Q: What is the target, and where does the binder sit on it?

Target sequence: MAENQMIKFDYNGTTYVLEFDRESAVRAERMYDISMSELQSGKSYLAEALFTAALAKHHPKMKPSTAKTLFDLMEDKVGLYTKLTGMYAAAAGSLLDDPSDEGKAITWSEA

Starting binder: SDIDFSNPTEEDIKKLVEIAKKDPSKVFKELRKALKKSGIKENKKIFAYFFALAATISLYANNPEIDFEELLRKFRKVIKEVKNQ

A model of the two together, with the target as the first chain:
Amino acid sequence: MAENQMIKFDYNGTTYVLEFDRESAVRAERMYDISMSELQSGKSYLAEALFTAALAKHHPKMKPSTAKTLFDLMEDKVGLYTKLTGMYAAAAGSLLDDPSDEGKAITWSEA
Amino acid sequence: SDIDFSNPTEEDIKKLVEIAKKDPSKVFKELRKALKKSGIKENKKIFAYFFALAATISLYANNPEIDFEELLRKFRKVIKEVKNQ
């Protein structure tokens, strides 16, 4: 399912890409304390963290100071937060889903 | 509370903001309950839209300088997108 949305922006001749997939959503939790439950809190400091985590898929070597500089310059940070939160939720919300192809599903039992 | 998906109102979002001030984790649950009552089936896109809306409502509840009219526009846009699924 093509739930991947990208946000692209240009700054000083470089194109930057914001995107979440399953792996980067997991890394967001480990690296930045981002989770579905934490985002529900509405704490504003999570906006920069979410932005930085969204850069990591396509810009894995970016320094945190660069990500902070870019975030500080972004217009419409509330709209950006809304979009990024939705992109994160789409990627992360499927982590506990049961398999859609039941013929390939693995069953398990207590031993 | 019952959100009328044909006519989402300012009062609907004000109630959600008050919920967010007390327990922000309940905002997403309230949106999903309203969806269930409406008969619209939740898919992954609606899930993400409602989660993003809930998080934004909670952000507004913590940051009253955010423009309420902008929040209302986002709310109505999300409900419209949900209806078009």

A: The target is a DUF5055 domain-containing protein from Collinsella, or possibly one domain of it. The site is mostly helical, formed by target residues Met36 to Ala47 and Asp76 to Asp97, and the 85-residue minibinder meets it mainly through its third helix. All structures and outcomes here are computed, with nothing measured in a lab.

Q: Each candidate is compared with the parent, the best design so far. What does Phe47→Lys, in binder helix 3, do?

A: Predicted affinity is lower. Phe47 rests against target Met36 and Gly93, whereas the lysine finds no lasting partner. New contacts elsewhere, including a salt bridge from binder Lys74 to target Asp76, apparently cannot replace that hydrophobic packing.

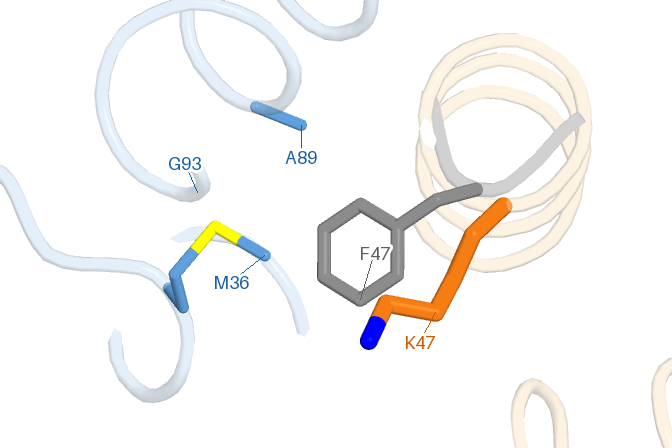
Phe47→Lys, with the old side chain gray, the new one orange, and target Met36, Ala89 and Gly93 blue. Only one of the repeated predictions is pictured each time, with dashes for its possible hydrogen bonds; the text counts only contacts that most of the models share.

Q: And Lys44→Arg, earlier in that helix?

A: Predicted affinity is about the same, so the parent keeps lysine. Both residues form a salt bridge with target Asp97. Arginine also touches target Gly93 and hydrogen-bonds to its backbone, to no evident benefit.

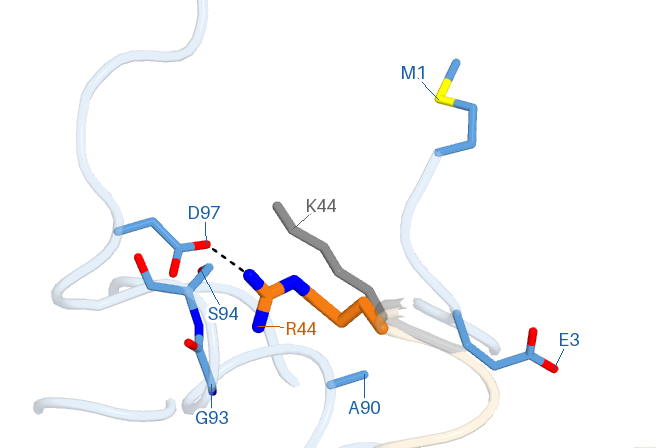
Lys44→Arg near target Gly93, Ser94 and Asp97.

Q: What about Leu59→Ala, toward the other end of helix 3?

A: It is a much poorer predicted binder. Leucine spans target Gly42, Ser44, Val78 and Tyr81, while alanine reaches only Ser44 and Tyr81. Binder Ser58 and Asn62 also lose their hydrogen bonds to the target backbone, suggesting that leucine's bulk helps seat this whole end.

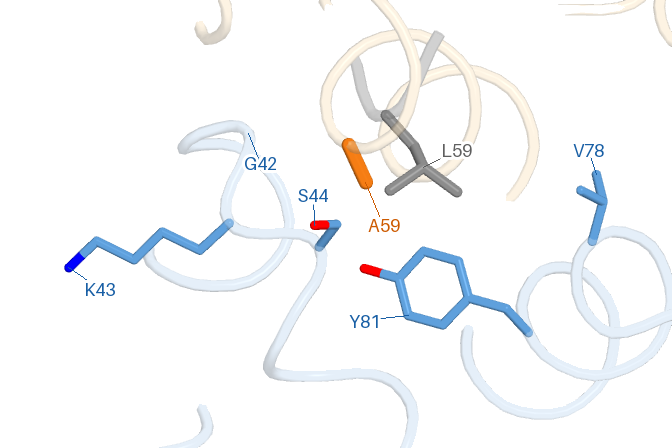
Leu59→Ala among target Gly42, Ser44, Val78 and Tyr81.

Q: How does Phe28→Leu in helix 2 fare alongside Ser58→Pro in helix 3?

A: This candidate is far less likely to bind, by the model. In the parent, Phe28 grazes target Gln40 and Ser58 hydrogen-bonds to its backbone; the mutant cannot be placed reliably. Proline may distort the helix, but the two effects are not separated.

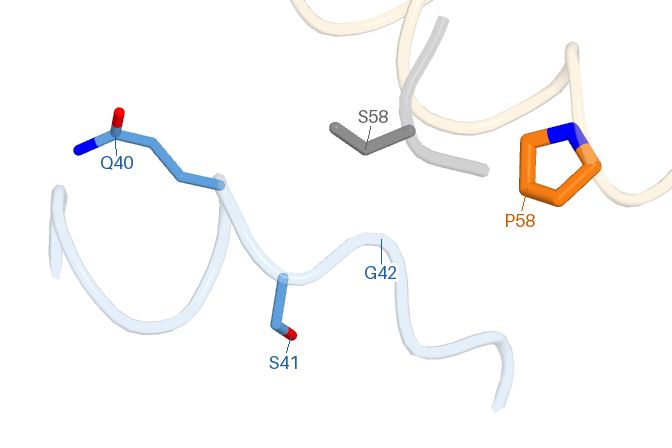
Ser58→Pro, laid onto the parent's pose beside target Gln40, Ser41 and Gly42.

Q: What happens with Ser25→Gly in helix 2?

A: It is expected to reduce affinity. Either residue only brushes target Gln40. Binder Phe51 gains a backbone hydrogen bond to that glutamine and binder Leu59 loses target Gly42, which does not clearly explain the result. Glycine's flexibility may weaken the helix.

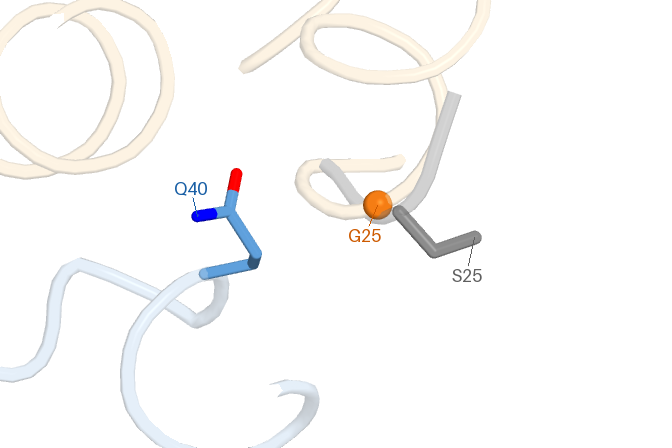
Ser25→Gly next to target Gln40.

Q: And Ser58→Arg on its own?

A: The modelled interface deteriorates sharply. Serine sits close enough to hydrogen-bond to the backbone of target Gln40, and with arginine no dependable arrangement emerges. There is probably too little room for so long a side chain.

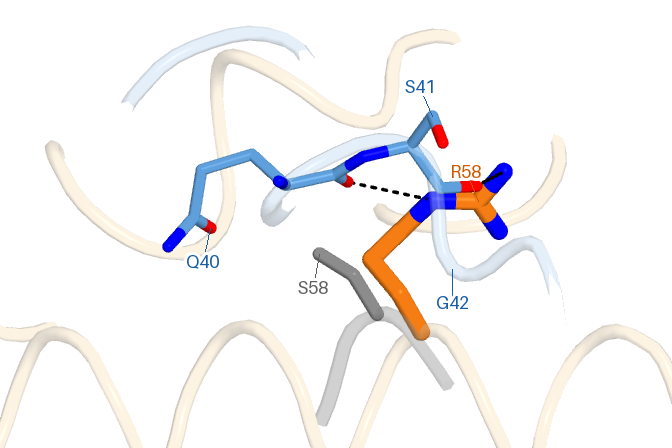
Ser58→Arg facing target Gln40, Ser41 and Gly42.

Q: What does Ala55→Thr do, midway along helix 3?

A: Predicted affinity is far lower. Threonine keeps alanine's contact with target Tyr81 and adds target Thr85, but binder Leu59 and Ile66 lose target Gly42 and Val78, respectively. A branched side chain may wedge the surfaces apart, and threonine also suits helices less well.

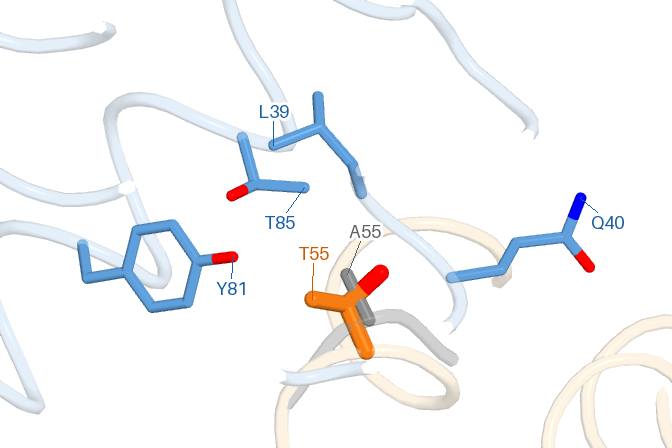
Ala55→Thr with target Leu39, Gln40, Tyr81 and Thr85.

Q: How about Ala52→Gln with Ala55→Leu?

A: The pair makes a much poorer predicted binder. The parent's Ala52 lies against target Thr82 and Thr85, and its Ala55 against target Tyr81. With both enlarged, the binder has no convincing placement, plausibly because the helices can no longer approach closely.

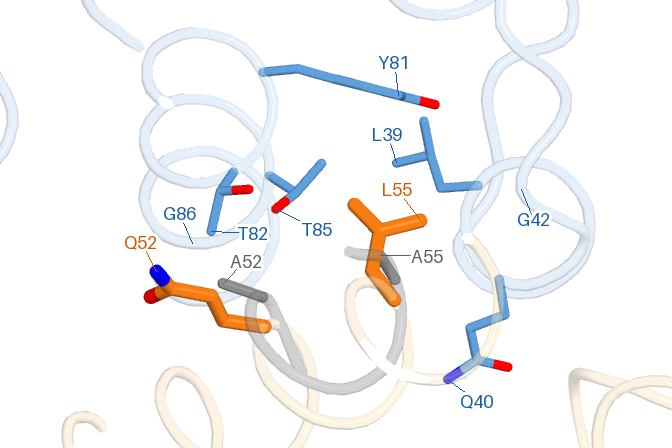
Ala52→Gln and Ala55→Leu opposite target Tyr81, Thr82 and Thr85.

Q: And Pro24→Leu in helix 2, combined with Leu59→Lys?

A: By the model, binding is far less likely. Pro24 normally touches target Ser41, and Leu59 covers a patch including target Val78 and Tyr81; the candidate's position is uncertain. Burying a charge on that patch could be costly, though the proline mutation may contribute too.

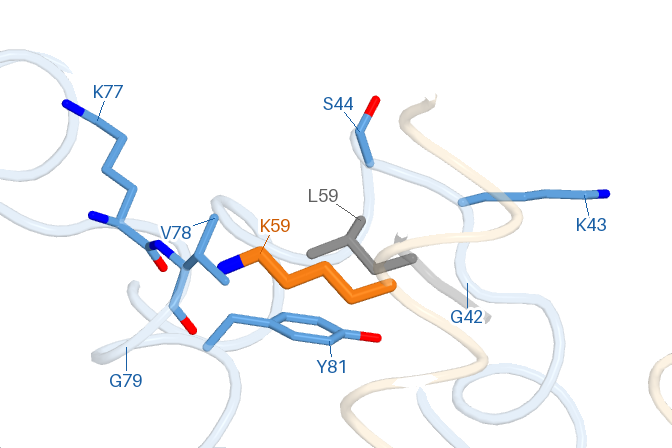
Leu59→Lys, laid onto the parent's pose near target Ser44, Val78 and Tyr81.

Q: What comes of Ala48→Ile with Leu59→Thr, both in helix 3?

A: Predicted affinity is lower. Isoleucine keeps target Gly86 and Ala90 and adds Ala89. Threonine hydrogen-bonds to target Tyr81 and lies against it, but gives up leucine's other partners, and binder Ser58 and Asn62 lose hydrogen bonds. This resembles Leu59→Ala, so reduced packing may outweigh the contacts gained, although neither mutation is isolated.

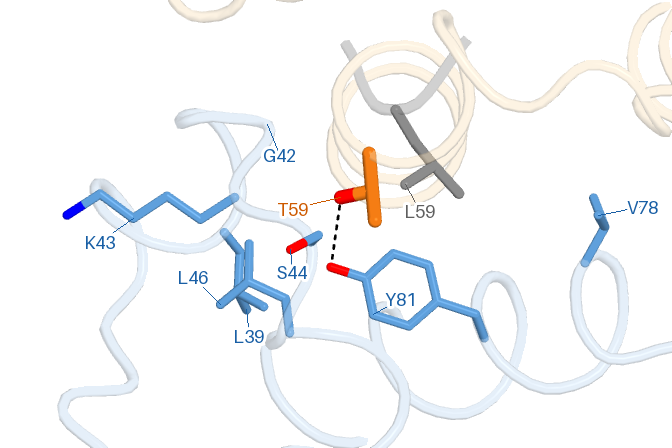
Leu59→Thr with target Gly42, Ser44, Val78 and Tyr81.

Q: What about Ala48→Phe with Phe51→Tyr?

A: Together they are expected to reduce affinity greatly. Phe51 nestles among target Met36, Leu39, Gln40, Thr85 and Ala89. Tyrosine gains a hydrogen bond to the Met36 backbone but loses Leu39, while the ring at binder position 48 trades target Gly86 for Ala89. Added bulk, added polarity or both may disturb this largely hydrophobic centre.

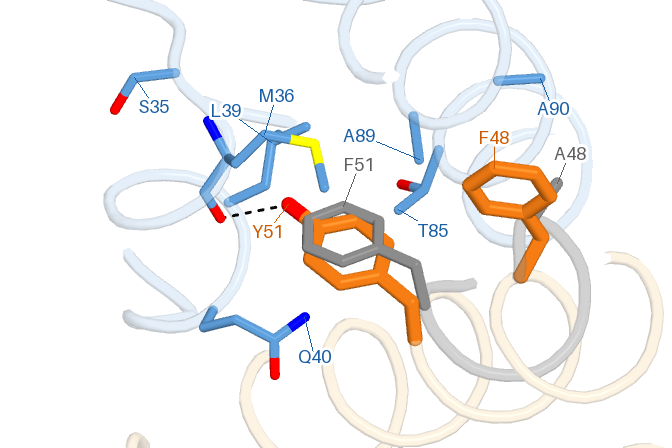
Ala48→Phe and Phe51→Tyr against target Met36, Leu39, Ala89 and Ala90.

Q: And Ser58→Phe plus Leu59→Phe?

A: The modelled interface deteriorates severely. The parent's serine bonds to the backbone of target Gln40 and its leucine fits between target Ser44 and Tyr81, but this candidate yields no trustworthy complex. Adjacent rings probably crowd that space.

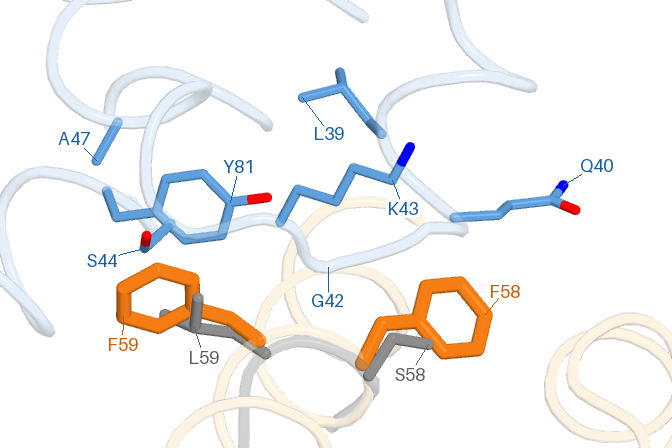
Ser58→Phe and Leu59→Phe near target Gln40, Gly42, Ser44 and Tyr81.

Q: What does Lys74→Gln do in helix 4?

A: Predicted affinity is higher, and this candidate becomes the parent. Lysine only skims target Val78, Gly79 and Thr82, whereas glutamine settles against Gly79 and Thr82. Binder Glu70 now reaches target Val78, and binder Asn62 replaces Leu59 against target Gly42. A shorter, neutral side chain may fit this uncharged patch more comfortably.

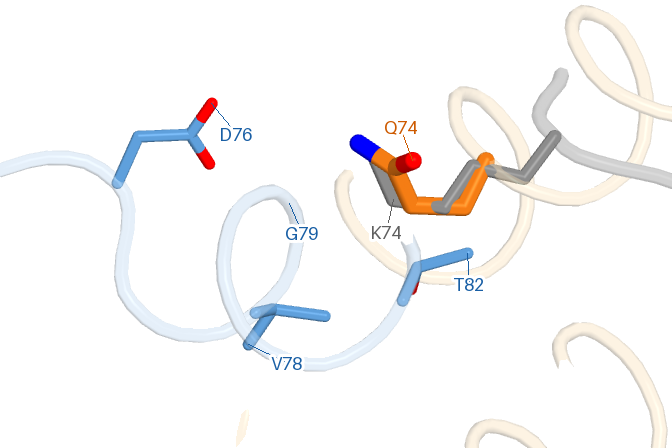
Lys74→Gln beside target Asp76, Val78, Gly79 and Thr82.

Q: With Gln74 in place, what about Ser25→Arg?

A: Predicted affinity is essentially unchanged, and the mutation is not kept. Like serine, arginine makes only glancing contact with target Gln40.

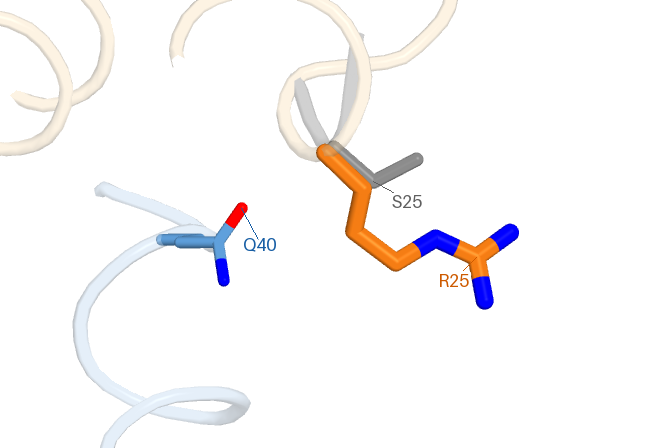
Ser25→Arg next to target Gln40.

Q: And Ser25→Arg together with Tyr60→Leu in helix 3?

A: This is a better predicted binder, and both mutations join the parent. Tyr60 has no stable target contact, but leucine meets target Val78, a natural hydrophobic partner. Arg25 now hydrogen-bonds to the side chain and backbone of target Ser37, forms a salt bridge with Glu38 and lies along Gln40 and Ser41. Some contacts fade, including binder Ser58's hydrogen bond and Ala55's packing against target Tyr81. Since arginine alone changes little, leucine may allow a shift that brings it into reach, though leucine's effect alone is unknown.

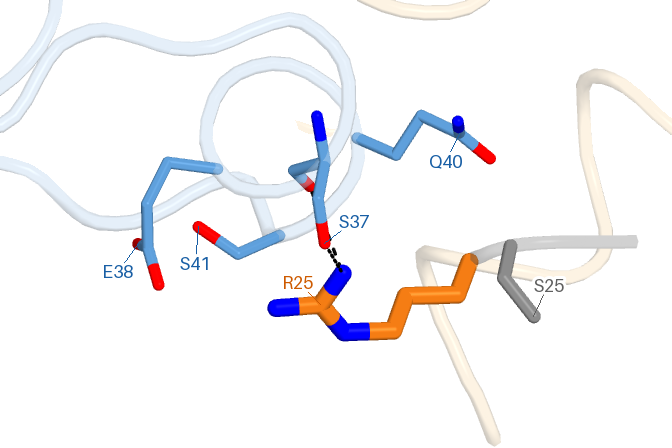
Ser25→Arg with target Ser37, Glu38, Gln40 and Ser41.

Q: How does that parent respond to Ala52→His?

A: It becomes much less likely to bind, by the model. Alanine fits against target Thr82 and Thr85, while histidine leaves the binder without a reliable position. This single mutation suggests that the gap is too narrow for a ring.

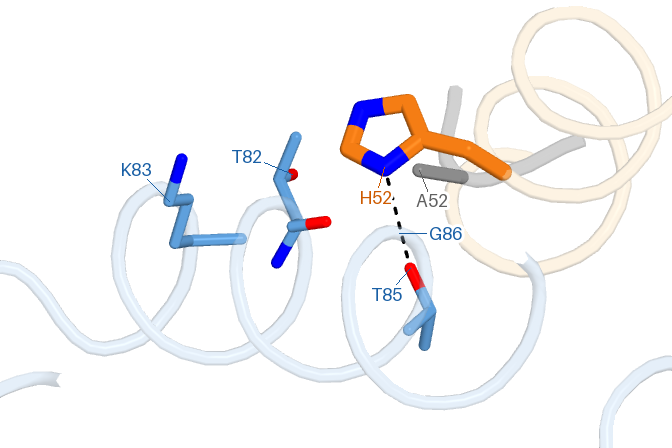
Ala52→His facing target Thr82, Lys83, Thr85 and Gly86.

Q: What about Ala52→Gly with Ala55→Leu?

A: Predicted affinity is much lower, and no credible complex emerges. Glycine removes the methyl group lying against target Thr82 and Thr85 and may loosen the helix. Ala55 only lightly touches target Leu39, Tyr81 and Thr85 in this parent, yet leucine may still be too large there. Either could be responsible.

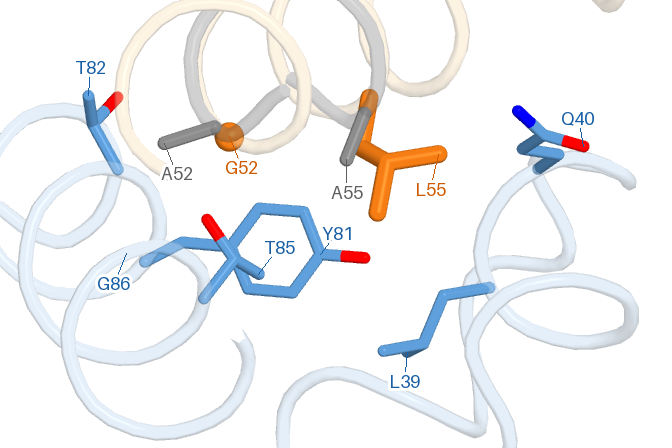
Ala52→Gly and Ala55→Leu opposite target Leu39, Tyr81, Thr82 and Thr85.

Q: Which design is best overall?

A: The one carrying Ser25→Arg, Tyr60→Leu and Lys74→Gln. It is a far better predicted binder than the starting design, with a confidently modelled interface.

Its sequence is: SDIDFSNPTEEDIKKLVEIAKKDPRKVFKELRKALKKSGIKENKKIFAYFFALAATISLLANNPEIDFEELLRQFRKVIKEVKNQ

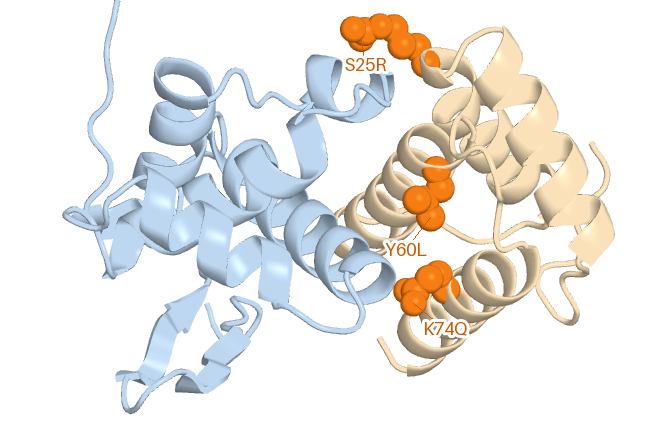
The final complex, with the target pale blue, the binder pale orange and the mutated side chains as orange spheres.

Q: So what does this target want from a binder?

A: The predictions favor a close-fitting helix with hydrophobic anchors: Phe47 on target Met36, Phe51 among target Met36, Leu39 and Ala89, and Leu59 on target Tyr81. Between them they favor small residues, namely Ala52, Ala55 and Ser58. The serine's size may matter more than its hydrogen bond, which the best design lacks. Binder Thr56 hydrogen-bonds to target Thr82, though its importance is untested.

At the edges, they favor lysine or arginine at binder position 44 for target Asp97, neutral Gln74 near target Val78, and the combination of Leu60 on that valine with Arg25 reaching target Ser37 and Glu38. They argue against enlarging binder positions 52, 55 or 58, shrinking Leu59, swapping Phe47 for lysine, and putting glycine or proline into the interface helices. Bulkier residues at 48 and 51, and a charge or ring at 59, also look unfavorable, although that evidence, like the evidence on proline, comes only from paired mutations.